# Fitting a helical minibinder to a DUF4304 surface

How does a small helical protein grip a surface where oily aromatic rings sit among charges and backbone polar groups? It has to cover the rings while replacing the hydrogen bonds that nearby groups make with water. Our target, a DUF4304 domain-containing protein from Bacteroidota, poses that problem.

Here is the target: MTTAKDIQTDFIKTYLKPTLKEHGFKTSGQTWWKSKGDFFLVINLQNSQWNSKEELSFCLNIGVALTEKLADKEKKKATYVDLATQVREDAYLTEERQQIKKSQGGWLGYKITDKTNLSEFITDFKIDLEDNILKILNSFETLHDCITFYQKFGFWGDNLKRQIEDCGLKTN

And here is our starting binder, 63 residues long: MDNEEENIILIIINLIEDGPEYGEHKIRKSGDKSEEAEEIIKILEKAKELIDNLKEEFNKLLS

Computed backbone of the complex, before any changes:
């Protein structure tokens, strides 16, 4: 019997991992990172705590980590706990894409069921990842670019600025 | 406190907020439109607001 988790595993293996690798991300578990020098781009796939064999939801936690503040002393790996700022995938999407996702009935980002057609799911998800999320993340060339994007998110924008200032860098 | 420990606390606060969000989802998916269901949704929305306030208070302690 094919479960929702089986379909998600196939989605990750056949689409998500290869696509992020093509864009220069490294990975461990359900976290992907890419160095930009002074900061890392980080994407983390978070599963709902209330998933079942028939239905699961998951979201992407997406943000930047500061190279100087990484837990990794060799400064080669960034993980979810290193993030100086993060927002979920909707923050990178158009209002239209947000409404489409909401209409699909999931409570946490994306919904997969044991009846989900994987090819159709990938076709839809690809719009969000490749045309929106990765386009925005790849545009970040400097910490100033990161501040400019995240400042509209209140707490997470403030947290980014605070952590940058902790490193002795100016944020204005 | 080191950066990882601070960020773990923020992550935990975000995870706590997912509880009320899931609760609202379950009520809306059930189709229950009663006054009781609407009051529970209001309580869950208030919980999310309080959790957001905790993030701000924790950030002030880190500053």
């Amino acid at each position: 019997m094919t479960t929702a988790k089986d379909i998600q595993t196939d989605f990750i293996k056949t689409y998500l991992k290869p696509t992020l690798k093509e864009h220069g991300f490294k990975t461990s578990g359900q976290t992907w990172w890419k160095s930009k020098g002074d900061f890392f781009l980080v994407i983390n796939l978070q599963n709902s705590q209330w998933n079942s064999k028939e239905e699961l939801s998951f979201c992407l936690n997406i943000g930047v980590a500061l190279t100087e503040k990484l837990a990794d002393k060799e400064k080669k790996k960034a993980t979810y706990v290193d993030l100086a700022t993060q927002v979920r995938e909707d923050a990178y999407l158009t209002e239209e894409r947000q409404q489409i996702k909401k209409s699909q009935g999931g409570w946490l980002g994306y919904k997969i069921t044991d009846k989900t057609n994987l090819s159709e799911f990938i076709t839809d998800f690809k719009i969000d990842l490749e045309d929106n999320i990765l386009k925005i993340l790849n545009s970040f060339e400097t910490l100033h670019d990161c501040i400019t994007f995240y400042q509209k998110f209140g707490f997470w924008g403030d947290n980014l600025k605070r952590q940058i200032e902790d490193c002795g860098l100016k944020t204005n | 406190m080191d950066n990882e420990e601070e960020n773990i606390i923020l992550i935990i606060i975000n995870l706590i907020e997912d509880g009320p969000e899931y609760g609202e989802h379950k009520i809306r998916k059930s189709g229950d439109k009663s006054e009781e269901a609407e009051e529970i949704i209001k309580i869950l929305e208030k919980a999310k607001e309080l959790i957001d306030n905790l993030k701000e208070e924790f950030n002030k302690l880190l500053s």

Every structure and binding outcome is a prediction from a modeled interface, not a measurement. Mutations are always in the binder, and we compare each variant with the parent, the best design so far.

## Helix 1 and the target's helices

We begin with Asn7Ser/Leu62Phe. Asn7, on helix 1, hydrogen-bonds to target Gln163 and the backbone of target Val81 and Leu83; Leu62, on helix 2, touches target Arg162. The variant underperforms in silico. No reliable pose emerges, but serine may be too short for those bonds.

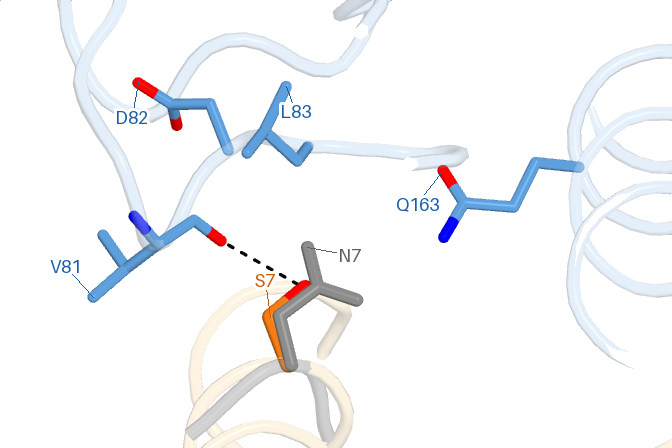
Asn7Ser near target Val81, Leu83 and Gln163, with the old side chain gray, the new one orange and target residues blue. Throughout, dashed lines are the polar contacts of just the one model drawn; the text goes by what most predictions agree on, which may be fewer bonds.

Glu6Trp/Asn7Ile replaces the same asparagine and a glutamate salt-bridged to target Arg162. Predicted affinity is lower, and the placement is uncertain. Losing either polar interaction could be responsible.

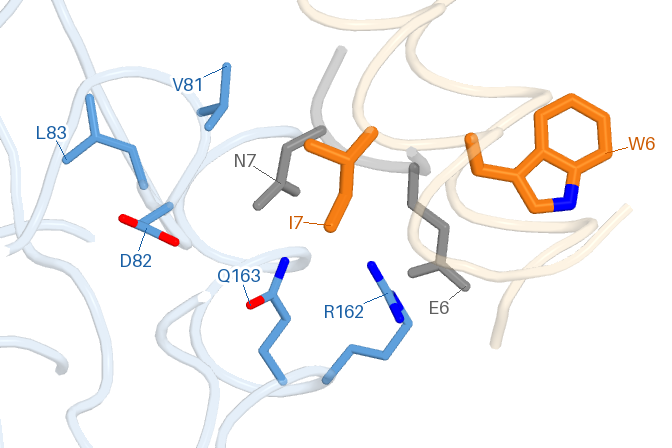
Glu6Trp/Asn7Ile, overlaid on the parent's pose, near target Val81, Arg162 and Gln163.

Leu10Val shortens a side chain resting on target Phe155 and Trp156. It underperforms in silico. Without a trustworthy pose, we can only suspect that valine falls short of the rings.

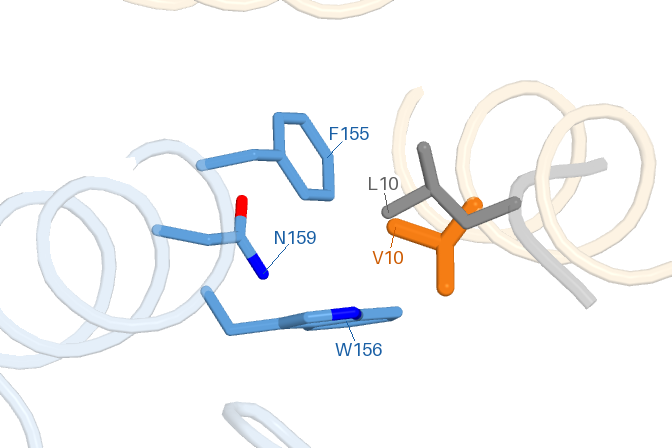
Leu10Val beside target Phe155 and Trp156.

Now take Asp52Glu/Glu56Leu, on helix 2. Asp52 has no steady partner, while Glu56 lies against target Phe155. This pair outperforms the parent in silico and replaces it. Leu56 keeps the ring contact and Glu52 remains free, though binder Asn59 loses its hydrogen bond to target Arg162. Leucine plausibly suits a ring better than a carboxylate does, but neither mutation is tested alone.

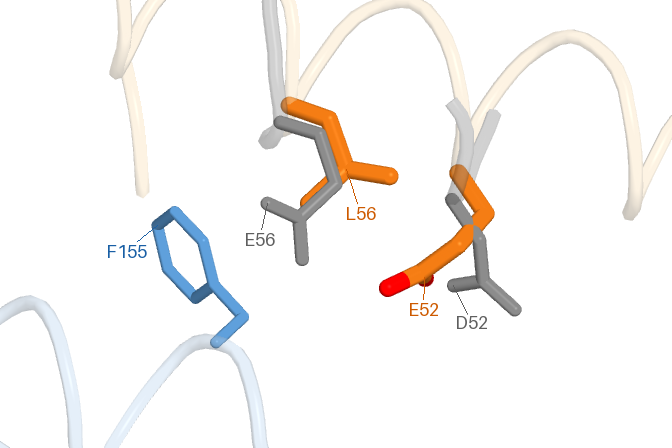
Asp52Glu/Glu56Leu with target Phe155.

## Along helix 1 and across to helix 2

Asn7Tyr/Ile11Met/His25Tyr changes the hydrogen-bonding asparagine, an isoleucine on target Tyr80 and Val81, and a histidine on target Trp107. Predicted affinity is far lower. Tyr25 gains a hydrogen bond to target Glu55, but Tyr7 makes none, Met11 only grazes target Tyr80, and binder Glu4 and Ile8 leave target Val81. The bulky Tyr7 may pry this patch apart.

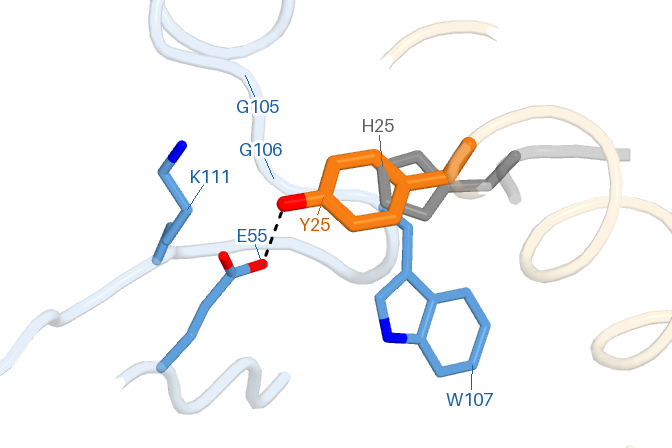
His25Tyr near target Glu55, Gly106 and Trp107.

Asn3Thr alters a residue touching target Lys69, in a loop. Predicted affinity is essentially unchanged, so we keep the parent. Threonine touches and hydrogen-bonds to that lysine, apparently an adequate substitute in this setting.

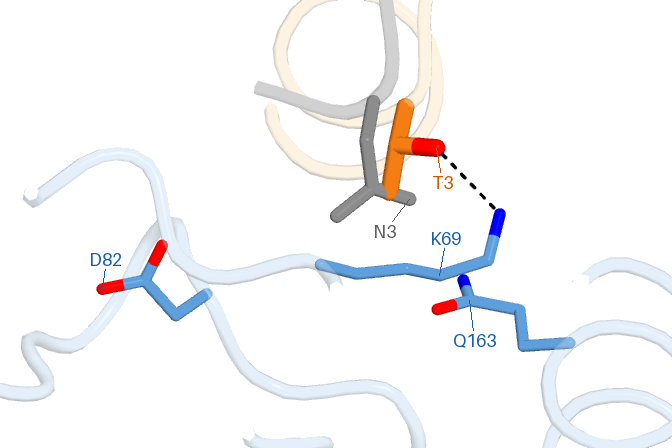
Asn3Thr near target Lys69, Asp82 and Gln163.

What about Lys55Gly, which removes a side chain lying on target Phe155? It underperforms by a wide margin in silico, with no dependable pose. In this parent, lysine's hydrocarbon stem may provide needed cover for the ring; glycine also tends to loosen helices.

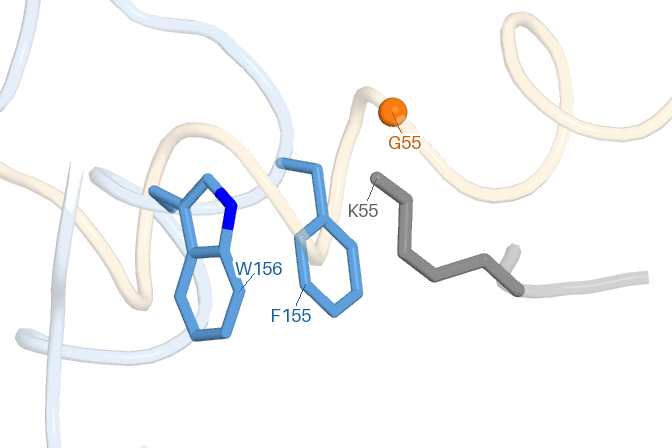
Lys55Gly, overlaid on the parent's pose, beside target Phe155 and Trp156.

Next comes Asp18Leu/Tyr22Gln/Asn59Leu. Asp18 hydrogen-bonds to target Gln46 and pairs with target Arg88, Tyr22 contacts target Trp50 and Trp107, and Asn59 meets target Phe155. Predicted affinity is much lower. All three replacements still touch the target, but Leu18 cannot make aspartate's polar interactions, a likely contributor.

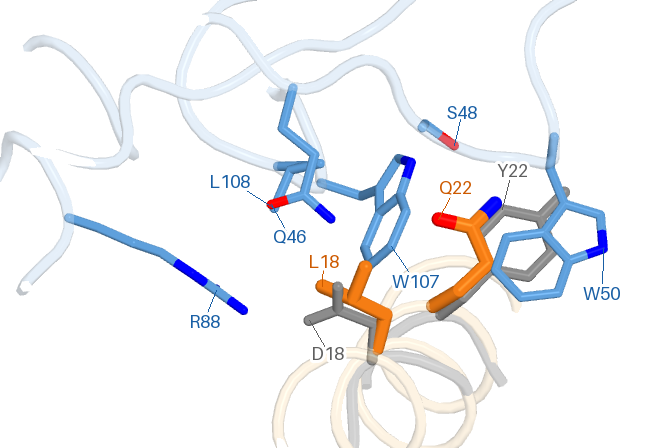
Asp18Leu/Tyr22Gln among target Gln46, Trp50, Arg88 and Trp107.

Lys55Glu/Leu62Asp puts acids at positions touching target Phe155 and Arg162, respectively. In silico, it underperforms badly. The pose is unresolved, but carboxylates are probably poor substitutes for hydrocarbon packing, even beside an arginine.

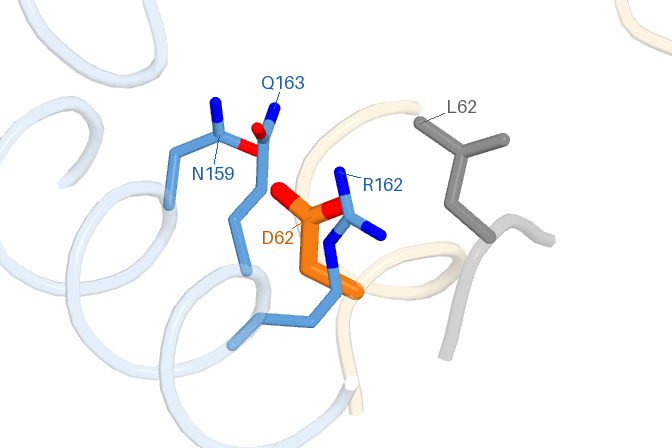
Leu62Asp, overlaid on the parent's pose, near target Asn159 and Arg162.

Asn3Trp/Leu62Tyr enlarges the residues against target Lys69 and Arg162. Predicted affinity is lower. Both rings keep those partners, so the contacts leave the loss unexplained.

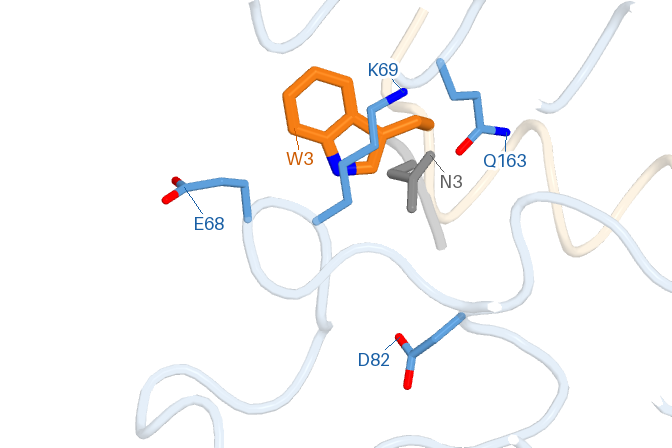
Asn3Trp near target Glu68 and Lys69.

With Asn59Val, we swap an amide on target Phe155 for a small hydrophobic group. The variant outperforms in silico and becomes the parent. Val59 touches both target Phe155 and Arg162, while binder Leu62 leaves that arginine. Valine probably fits the ring and the arginine's stem better.

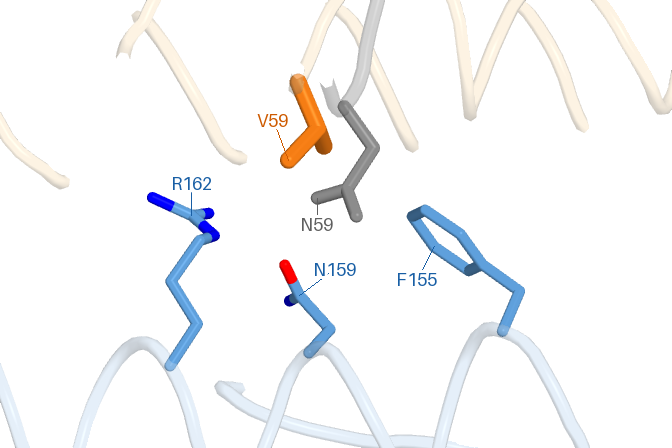
Asn59Val beside target Phe155 and Arg162.

## Helix 1 over the target's strands and tryptophan loops

Asp18Asn/Gly19Met neutralizes the partner of target Gln46 and Arg88 and extends a glycine that skims target Trp50. Predicted affinity is lower. Met19 now rests on that tryptophan, but Asn18 trades the salt bridge for a hydrogen bond and loses target Gln46. That suggests the charge matters, although methionine could share the blame.

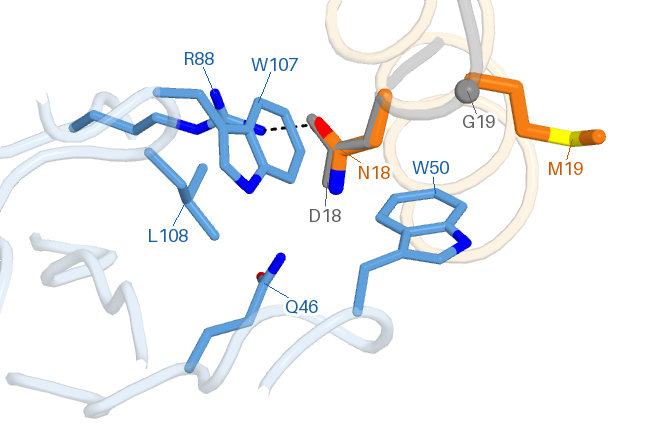
Asp18Asn/Gly19Met near target Gln46, Trp50 and Arg88.

Asn3Thr/His25Tyr/Lys55Gly combines mutations at residues touching target Lys69, Trp107 and Phe155. It underperforms heavily in silico and yields no credible pose. Lys55Gly, given its earlier result alone, could account for this.

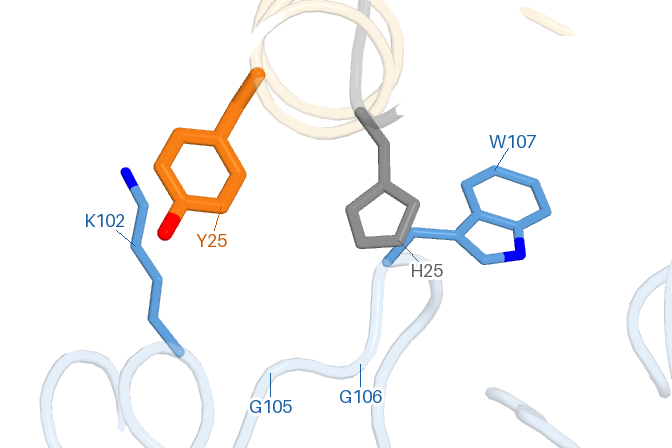
His25Tyr, overlaid on the parent's pose, near target Gly106 and Trp107.

Leu15Lys changes a leucine that only brushes target Gln46 and Gln49. Predicted affinity is higher, and we carry it forward. Lys15 settles against target Gln46; a flexible chain with a charged tip may suit these polar surroundings better.

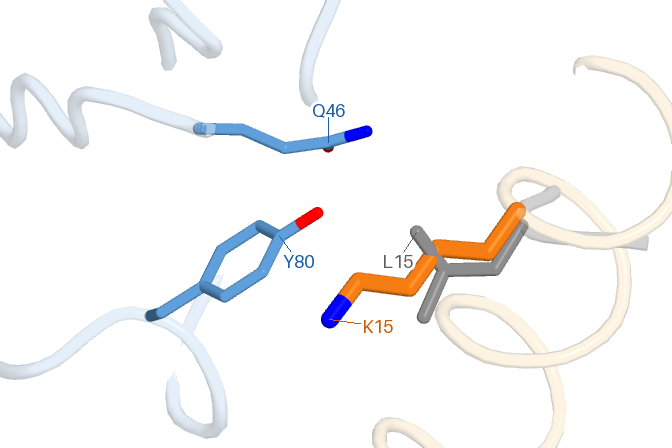
Leu15Lys near target Gln46 and Tyr80.

## From the target's Lys69 loop to its Phe155 patch

Consider Glu4Gln/Lys15His/Glu36Lys. Glu4 touches target Val81, Lys15 touches target Gln46, and Glu36 makes no lasting contact. The trio outperforms in silico, giving us a new parent. Gln4 adds packing with target Ala71 and hydrogen bonds to target Asp82 and the target's Lys69 backbone. His15 hydrogen-bonds to target Gln46 and Tyr80, while Lys36 stays unengaged. Unlike glutamate, glutamine can donate to an acid or a carbonyl, which may help, but we cannot divide the credit.

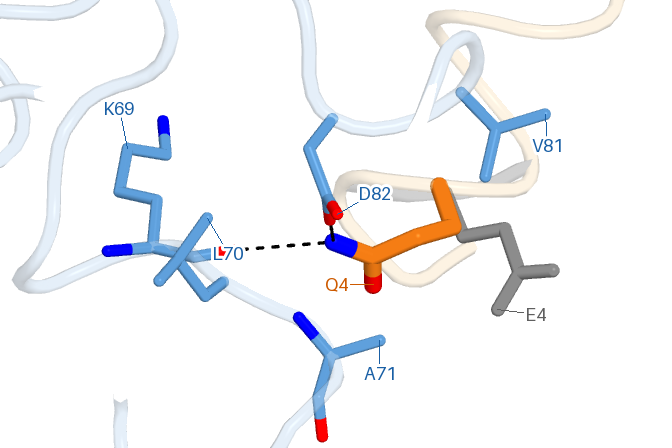
Glu4Gln among target Lys69, Ala71, Val81 and Asp82.

Asn3Val/Gln4Arg/Lys55Ala replaces both amides bonded to the target's Lys69 backbone and trims the lysine on target Phe155. Predicted affinity is far lower. Each replacement still packs, but the hydrogen bonds from positions 3 and 4 disappear, plausibly loosening this end.

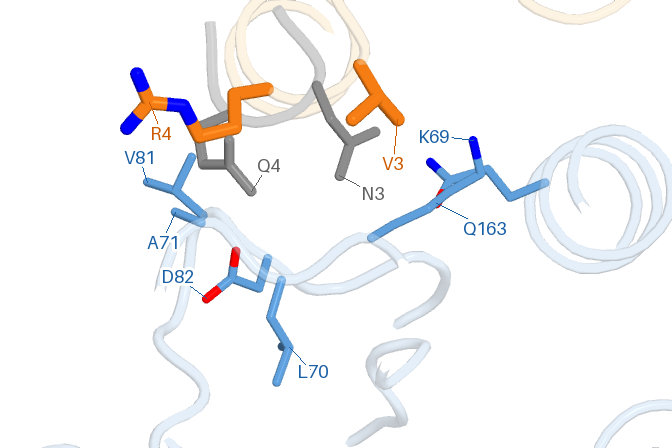
Asn3Val/Gln4Arg near target Lys69, Ala71, Val81 and Gln163.

We return to Asn3Thr alone, with Asn3 now hydrogen-bonded to the target's Lys69 backbone. This time it underperforms sharply in silico. Thr3 still bonds to that lysine, but not to its backbone, and binder Val59 leaves target Arg162. When this mutation was neutral, the parent lacked the backbone bond, which may explain the difference.

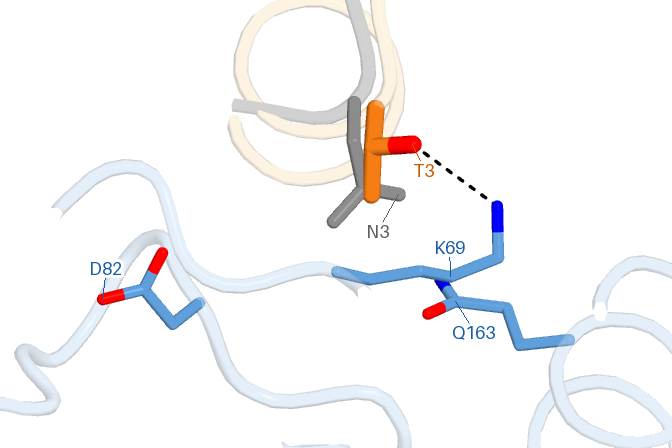
Asn3Thr beside target Lys69 and Asp82.

In Ile8Leu/Asn14Gln/Lys55Gly, the outgoing Ile8 touches target Val81, Asn14 hardly reaches target Gln86, Arg88 and Trp156, and Lys55 lies on target Phe155. Predicted affinity holds about level, and the parent stays. Leu8 keeps its contact and Gly55 nearly loses the ring, while Gln14 hydrogen-bonds to target Gln86 and Trp156. These bonds, with others gained elsewhere, may offset the glycine's cost.

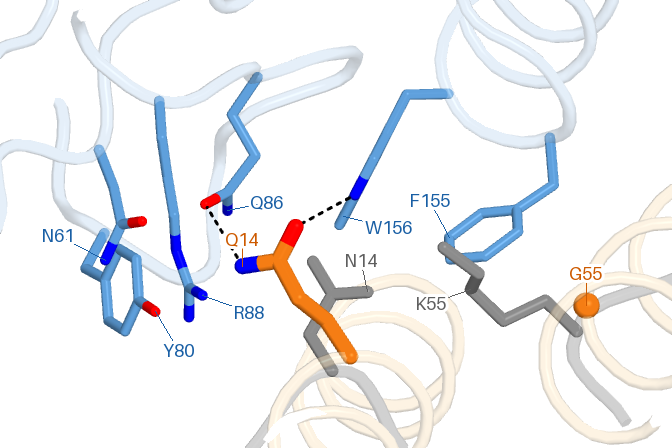
Asn14Gln/Lys55Gly with target Gln86, Arg88, Phe155 and Trp156.

## The whole interface

Our best design carries Glu4Gln/Leu15His/Glu36Lys/Asp52Glu/Glu56Leu/Asn59Val. Its interface is confidently modeled, and its predicted affinity is far higher than the starting binder's.

Its sequence is: MDNQEENIILIIINHIEDGPEYGEHKIRKSGDKSEKAEEIIKILEKAKELIENLKLEFVKLLS

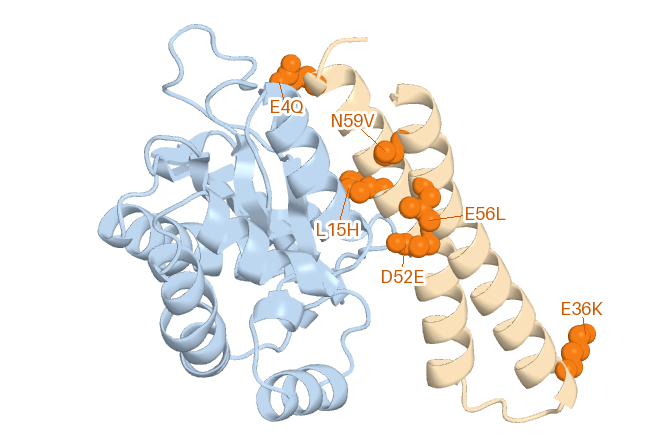
The final complex, with the target pale blue, the binder pale orange and side chains that differ from the start as orange spheres.

So what does this target want? Along binder helix 1, the predictions favor amides at positions 3, 4 and 7 that reach the target's backbone, histidine at 15 near target Gln46, and aspartate at 18 for target Arg88. Between them, binder Ile8, Leu10 and Ile11 supply hydrophobic packing, and farther along Tyr22 covers target Trp50 and Trp107.

On helix 2, they favor hydrocarbon around target Phe155: the stem of binder Lys55, leucine at 56 and valine at 59. They disfavor shortening binder Leu10 or removing the side chain at 55 without compensation. Combined mutations also argue, less directly, against bulky rings at 3 and 7, a neutral residue at 18, and acids at 55 and 62. Overall, the predictions favor covering the target's rings while preserving the hydrogen bonds to its backbone.